# Replacements in a nanobody designed against PRTRC system protein C

The target, PRTRC system protein C from Shewanella, has this sequence: MLSINTLPRKFKIGVALIADPAPDASLDEVQRILIQQYPMLRHTRIYESDGRLNDDASAIEYEFQLIPVKTKG

The starting binder is a 125-residue nanobody: QVQLVESGGGSVQAGGSLRLSCAASGTTSNIAVFGWFRQAPGKEREGVAALPTGDGRTYYADSVKGRFTVSLDNAKNTVYLQMNSLKPEDTALYYCAALEVDGGGYVPLGKWDYWGQGTQVTVSA

Predicted structure:
């Protein structure tokens, strides 16, 4: 079931832009799914506030940071 | 049908602030996402901010992060874009847009259904 009244999500891992594997799932659940194919993601975190609008406003993009961000927010 | 009318554009010096308004009228209950776009001369139109009605969050292009805030006044059916710390590169024609839920309640495929006429924002150095 797709989320009602929101834009689709996409996930960026390095240079790859991945379609949402589970549109109804939380970000934590999506990460657990993606870790099976991209094990390096287990040391990353994304939050809902990390979503950003892509250039043509067709999707909300979440980028997994593969090099740890030093700043603690 | 939905009509969108922008206002609040103008000229401001770098570092200044402007608030754009987008009054929505007509049958607005089926709108899934309100959005703001901009187009500078010689450039492609780009998304600036999105306010999905079902998700309780707002989303922004990387270029405006932390400077722009989109909000909705349900009582007035008016969407706002608060623009702070404006830069010359923010100079553009700004459009309000709205995206309807399709008949199955799905998020639509990248095409925005309604557009305003645009309001000019000019930021001088």
């Amino acid at each position: 079931m797709l989320s009602i009244n929101t834009l689709p999500r996409k996930f960026k891992i390095g240079v790859a832009l991945i379609a949402d594997p589970a549109p109804d799932a939380s970000l934590d659940e999506v990460q657990r799914i993606l870790i099976q194919q991209y094990p390096m993601l287990r040391h990353t975190r994304i939050y809902e506030s990390d979503g950003r609008l892509n250039d043509d406003a067709s999707a909300i993009e979440y980028e997994f940071q593969l090099i740890p961000v030093k700043t603690k927010g | 049908q939905v009509q969108l009318v922008e206002s609040g554009g103008g000229s401001v010096q770098a570092g200044g602030s402007l608030r754009l308004s987008c009054a929505a009228s007509g049958t607005t209950s089926n709108i899934a996402v309100f959005g703001w776009f901009r187009q500078a001369p010689g450039k492609e139109r780009e998304g600036v901010a999105a306010l999905p009605t079902g998700d309780g969050r707002t989303y922004y292009a990387d270029s405006v992060k932390g400077r722009f805030t989109v909000s909705l006044d349900n009582a007035k059916n008016t969407v706002y874009l608060q623009m702070n710390s404006l830069k010359p590169e923010d100079t553009a024609l700004y459009y309000c847009a709205a995206l309807e839920v399709d008949g199955g309640g799905y998020v639509p495929l990248g095409k925005w259904d309604y557009w305003g006429q645009g309001t000019q924002v000019t930021v001088s150095a």

Residues are numbered sequentially along each chain, not by an antibody scheme. The target site is mostly loop, spanning I4 to P8 and much of G51 to S58, with helical E48 and S49 and strand residues I60 and Y62 nearby. The nanobody meets it with its CDR loops and part of its framework.

All structures and binding outcomes here are computed estimates, and none has been measured. Each candidate is built on the best design so far, the current lead, and compared with it.

## W112F

The binder's W112, in CDR3, rests against target A57 and hydrogen-bonds to its backbone. Is predicted binding lost with W112F?

Yes, it declines, and no reliable pose emerges. Phenylalanine remains aromatic but cannot donate a hydrogen bond, which probably matters here.

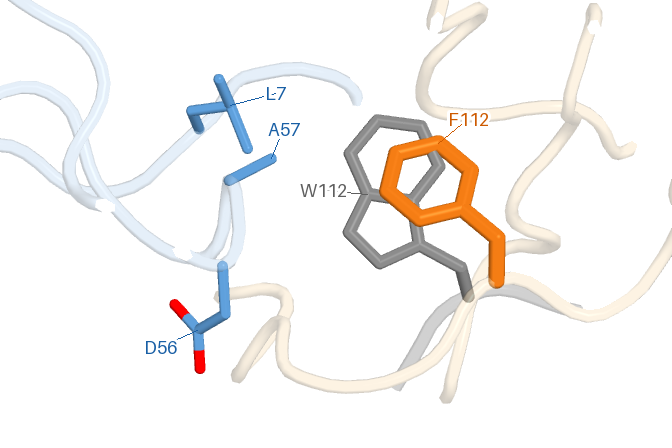
W112F near target L7, D56 and A57, with the old side chain gray, the new one orange and target residues blue. Each close-up shows one of several predicted models, with close polar atoms joined by dashes; the text follows the consensus of the predictions, so the two can differ.

## A50L

In the binder's CDR2, A50 sits against target L53. If A50L is the only difference, does modelled binding stay the same?

No, it decreases, leaving the pose uncertain. Leucine suits a hydrophobic neighbor, but there may be room for little more than a methyl group.

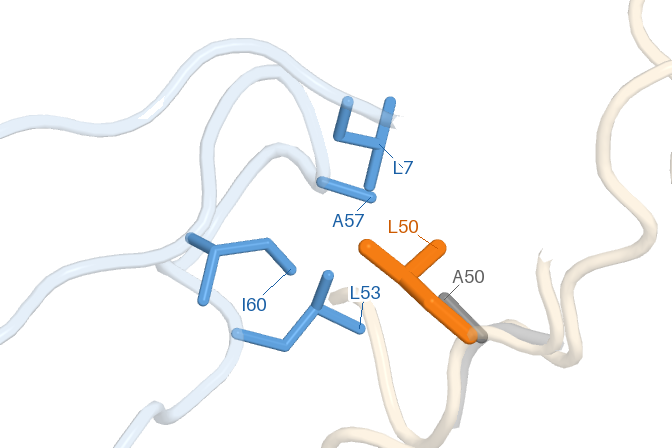
A50L laid onto the earlier pose, with target L7, L53, A57 and I60.

## T53V

The binder's T53, also in CDR2, hydrogen-bonds to target N5, including backbone to backbone. With T53V, is the binder predicted to hold on any differently?

Yes, its hold loosens, and its placement is doubtful. Valine has threonine's shape without the hydroxyl, so the missing polar group is the likely cause.

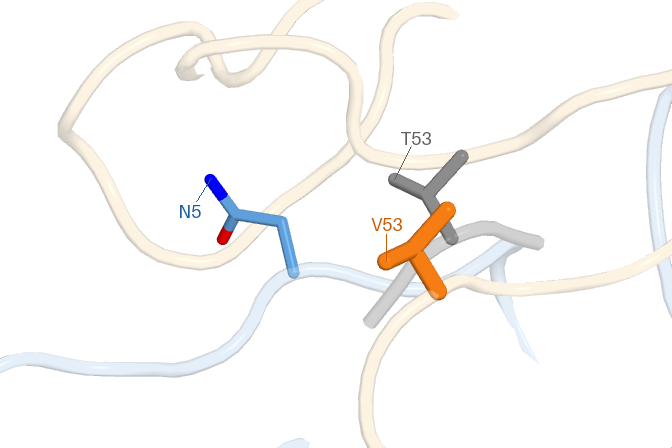
T53V beside target N5.

## L99N

L99, in the binder's CDR3, only grazes target L7. How does L99N alter the computed interaction?

It diminishes it, and no dependable pose results. So faint a contact explains little, though a polar amide might unsettle hydrophobic packing that supports the loop.

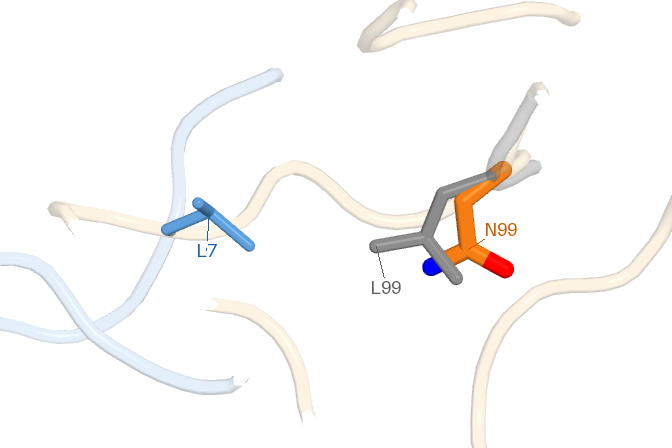
L99N laid onto the earlier pose, beside target L7.

## Y59R

The binder's Y59, in CDR2, lies against target G51 and I60. Is Y59R expected to increase affinity?

No, a decrease is expected, with the pose unresolved. A flexible, charged chain is probably a poor substitute for a broad ring on these uncharged residues.

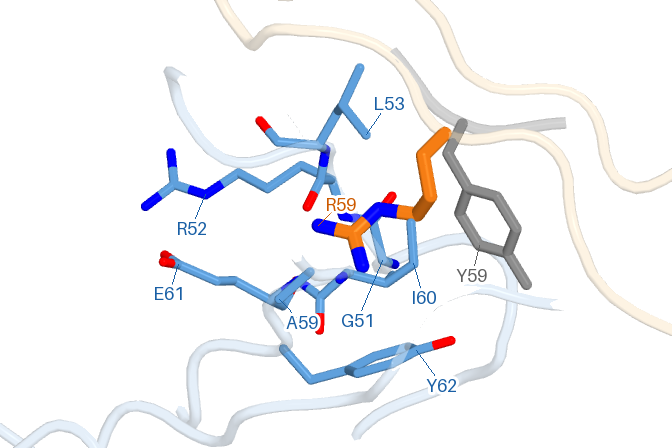
Y59R laid onto the earlier pose, with target residues including G51, L53 and I60.

## R57A

R57, in the binder's CDR2, leans on target E48. Does R57A make the binder less sticky in the model?

Yes, less sticky, and no longer convincingly placed. Alanine gives up both reach and positive charge, either of which could help beside a glutamate.

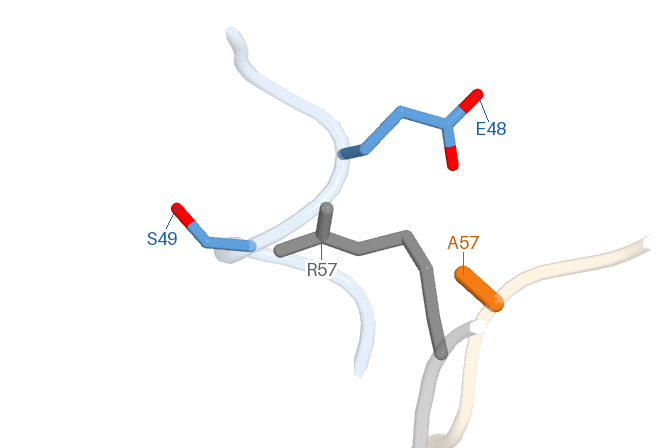
R57A near target E48 and S49.

## T53Y and Y106L

The binder's T53 hydrogen-bonds to target N5, while its Y106, in CDR3, has no lasting target contact. Is predicted binding lost with T53Y and Y106L together?

Yes, it falls, and the pose is unreliable. Tyrosine carries its hydroxyl much farther out than threonine, perhaps too far for N5, but either replacement could be responsible.

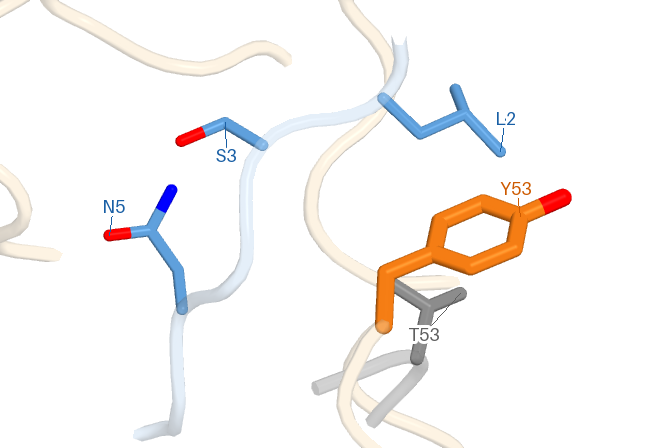
T53Y near target L2, S3 and N5.

## D55H and V107M

The binder's D55, in CDR2, hydrogen-bonds to target T6, and its V107, in CDR3, rests on target L7 and P8. With D55H and V107M, does modelled binding stay the same?

No, it drops, with no trustworthy pose. Histidine may disturb the hydrogen bond, or the longer methionine may fit poorly. This candidate cannot separate the two.

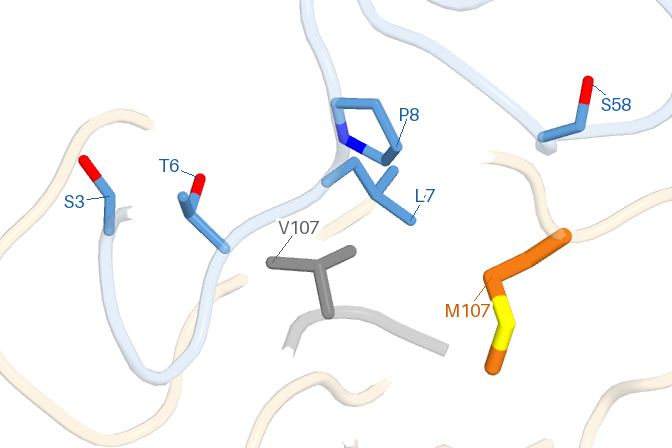
V107M laid onto the earlier pose, with target residues including T6, L7 and P8.

## A32H

A32, in the binder's CDR1, is tucked against target N5. With A32H, is the binder predicted to hold on differently?

Yes, less well, and its position is unclear. A ring in place of a methyl group plausibly crowds N5, which CDR2 also engages.

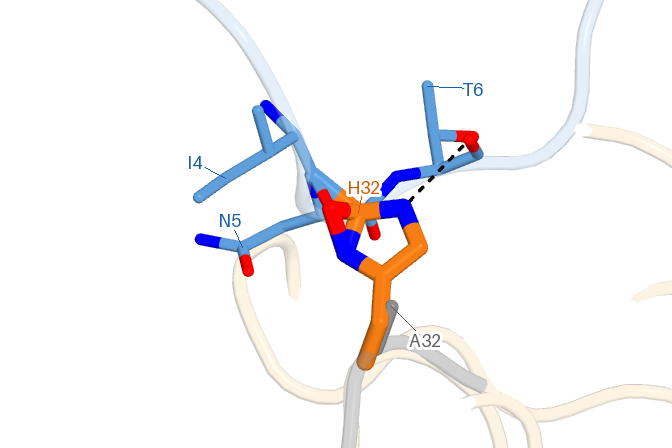
A32H near target I4, N5 and T6.

## L109R

The binder's L109, in CDR3, makes no consistent contact with the target. How does L109R alter the computed interaction?

It enhances it, and this candidate becomes the current lead. R109 finds no consistent partner either. Elsewhere, binder W112 now touches target L7, while binder T53 loses its backbone hydrogen bond to target N5. These contacts do not clearly explain the gain, which may be an indirect effect on the loop.

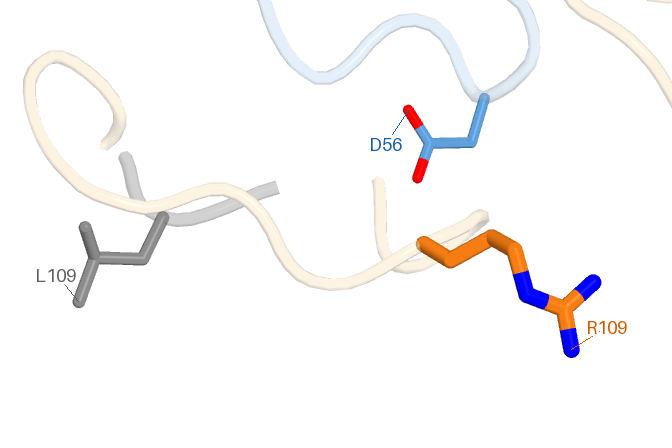
L109R near target D56, with the old binder laid onto the new pose.

## D55L

In the current lead, binder D55 still hydrogen-bonds to target T6. Is D55L expected to increase affinity?

No, a large decrease is expected, and the pose becomes uncertain. Leucine is near aspartate in size but cannot accept a hydrogen bond, suggesting that T6 needs a suitable polar partner.

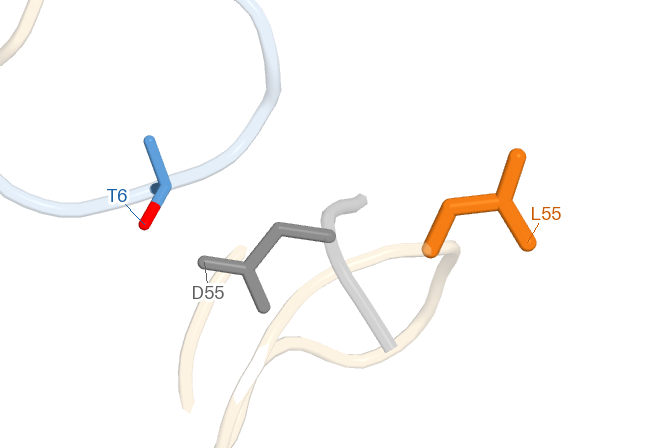
D55L laid onto the earlier pose, beside target T6.

## V33L and R109L

The binder's V33, in CDR1, nestles against target T6 and L7, while its R109 has no regular partner. Do V33L and R109L make the binder less sticky in the model?

Yes, far less, with no credible pose. R109L undoes the earlier gain, which probably accounts for some of the loss. The larger leucine at 33 may also crowd the target, but it is not tested alone.

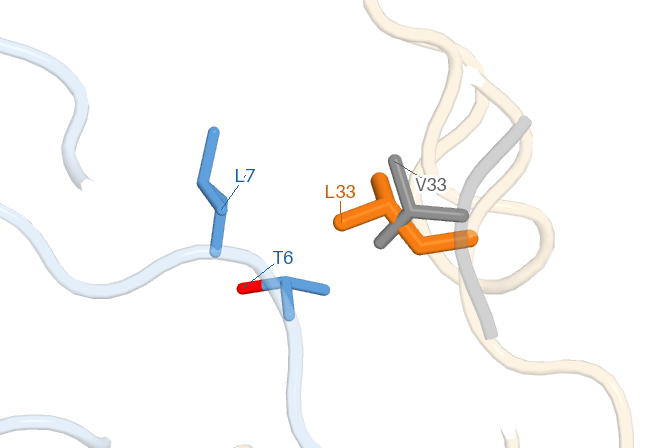
V33L beside target T6 and L7.

## Y59H and G110P

Binder Y59 covers target G51 and I60, and binder G110, in CDR3, just brushes target D56. Is predicted binding lost with Y59H and G110P?

Yes, it weakens. H59 keeps I60 but loses G51, and P110 settles against target L7, P8 and S58. Binder G54 also loses its backbone hydrogen bond to target N5. The smaller ring or the stiffer loop could be at fault, and the added packing evidently does not compensate.

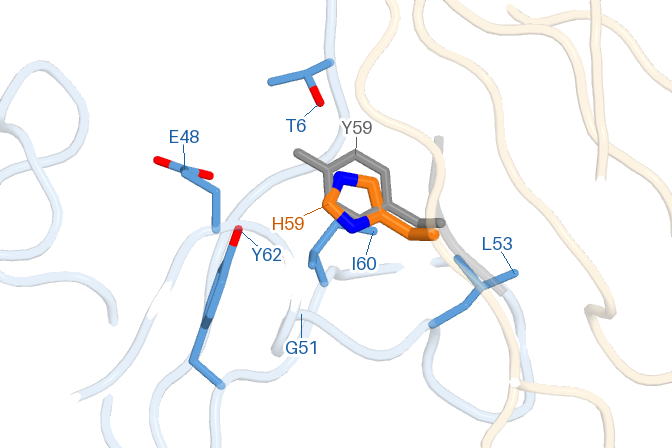
Y59H among target residues including G51, L53 and I60.

## L99I and W112Y

Binder L99 grazes target L7. Binder W112 touches target L7 and A57 and hydrogen-bonds to the A57 backbone. With L99I and W112Y, does modelled binding stay the same?

No, it increases greatly, and this candidate becomes the current lead, retaining R109. I99 still only grazes L7. Y112 gives up L7 but keeps both the packing and the hydrogen bond at A57. Binder F37 gains contact with target D56, and binder P108 with target T6.

Tyrosine, like tryptophan and unlike phenylalanine, can donate a hydrogen bond, which fits the idea that 112 needs a donor. Isoleucine keeps 99 hydrophobic. Still, neither replacement can be credited alone.

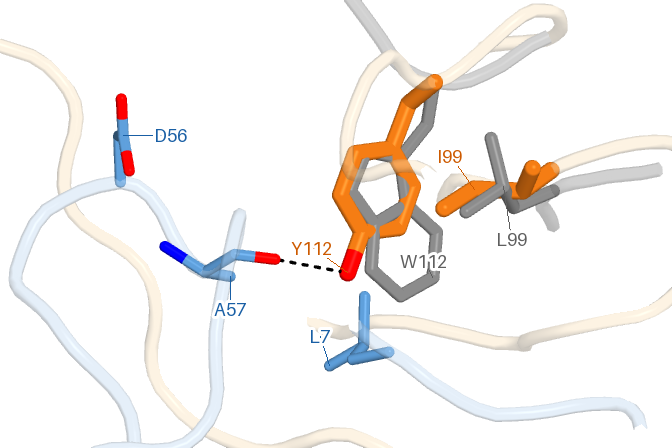
W112Y and L99I near target L7, D56 and A57.

## I31T and R109I

Binder I31, in CDR1, lightly touches target N5, and binder R109 now skims target T6, L7 and P8. With I31T and R109I, is the binder predicted to hold on differently?

Yes, its grip weakens. T31 remains marginal, while I109 packs against P8. Binder P52 gains target L7, and binder R57 forms a salt bridge with target E48. However, binder V33 and P108 both lose target T6, and binder Y59 loses target G51. Those losses may outweigh the gains. The result fits a preference for arginine at 109, although I31T could contribute.

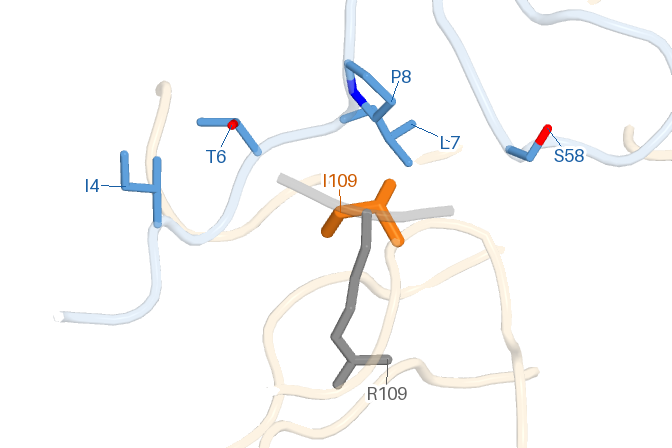
R109I near target I4, T6, L7, P8 and S58.

## R57E and G110T

Binder R57 rests on target E48, and binder G110 now lies at the fringe of target L7, P8 and S58. How do R57E and G110T alter the computed interaction?

They diminish it sharply, and the pose shifts. E57 has no stable partner, while T110 presses on P8 and S58. Again binder V33 and P108 lose target T6, and binder Y59 loses target G51. Repulsion between the two glutamates is plausible, as is crowding by threonine, but their effects cannot be separated.

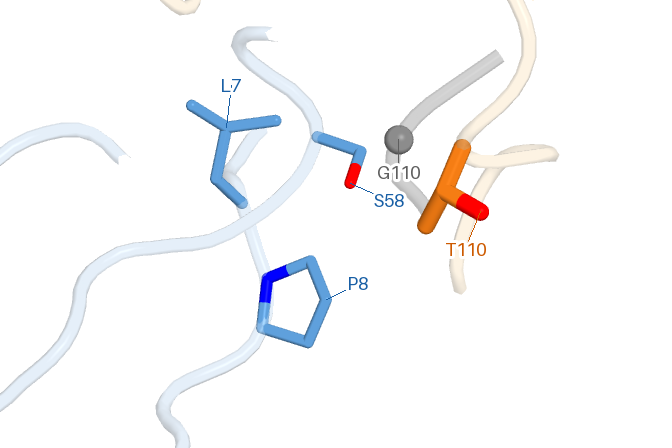
G110T near target L7, P8 and S58.

## What the target wants from a binder

The best design overall carries L99I, L109R and W112Y. It has a confidently modelled interface and is predicted to bind far better than the starting nanobody.

Its sequence is: QVQLVESGGGSVQAGGSLRLSCAASGTTSNIAVFGWFRQAPGKEREGVAALPTGDGRTYYADSVKGRFTVSLDNAKNTVYLQMNSLKPEDTALYYCAAIEVDGGGYVPRGKYDYWGQGTQVTVSA

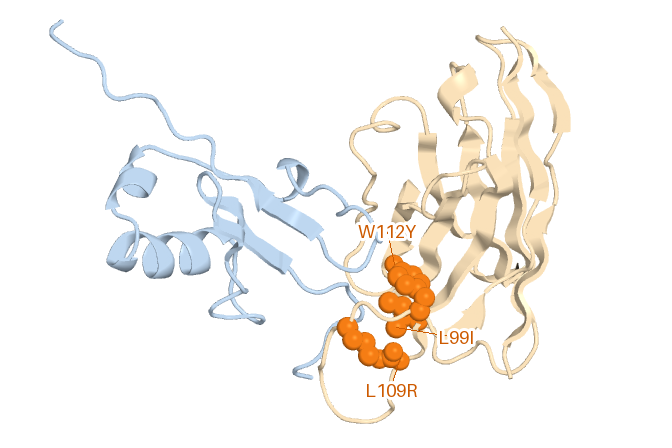
The final complex, with the target pale blue, the binder pale orange and side chains that differ from the start as orange spheres.

Around the target's N5 to P8, the predictions favor compact binder residues: A32, V33, P52 and P108 for packing, with T53, D55 and the G54 backbone supplying hydrogen bonds.

Around target G51, L53 and I60, they favor a small residue at binder position 50 and tyrosine's broad ring at 59. Arginine at binder position 57 suits target E48, and an aromatic hydrogen-bond donor at 112 suits target A57. The binder's framework, left unchanged throughout, contributes too: G47 and Y60 form backbone hydrogen bonds with target D55 and L53 respectively, F37 packs against target D56 and A57, and D62 forms a salt bridge with target R52.

In the binder's CDR3, the predictions favor a hydrophobic residue at 99, arginine at 109 and, tentatively, glycine at 110, although none touches the target much. They argue against adding bulk at binder positions 32 and 50, removing hydrogen-bonding groups at 53, 55 or 112, and giving up the positive charge at 57.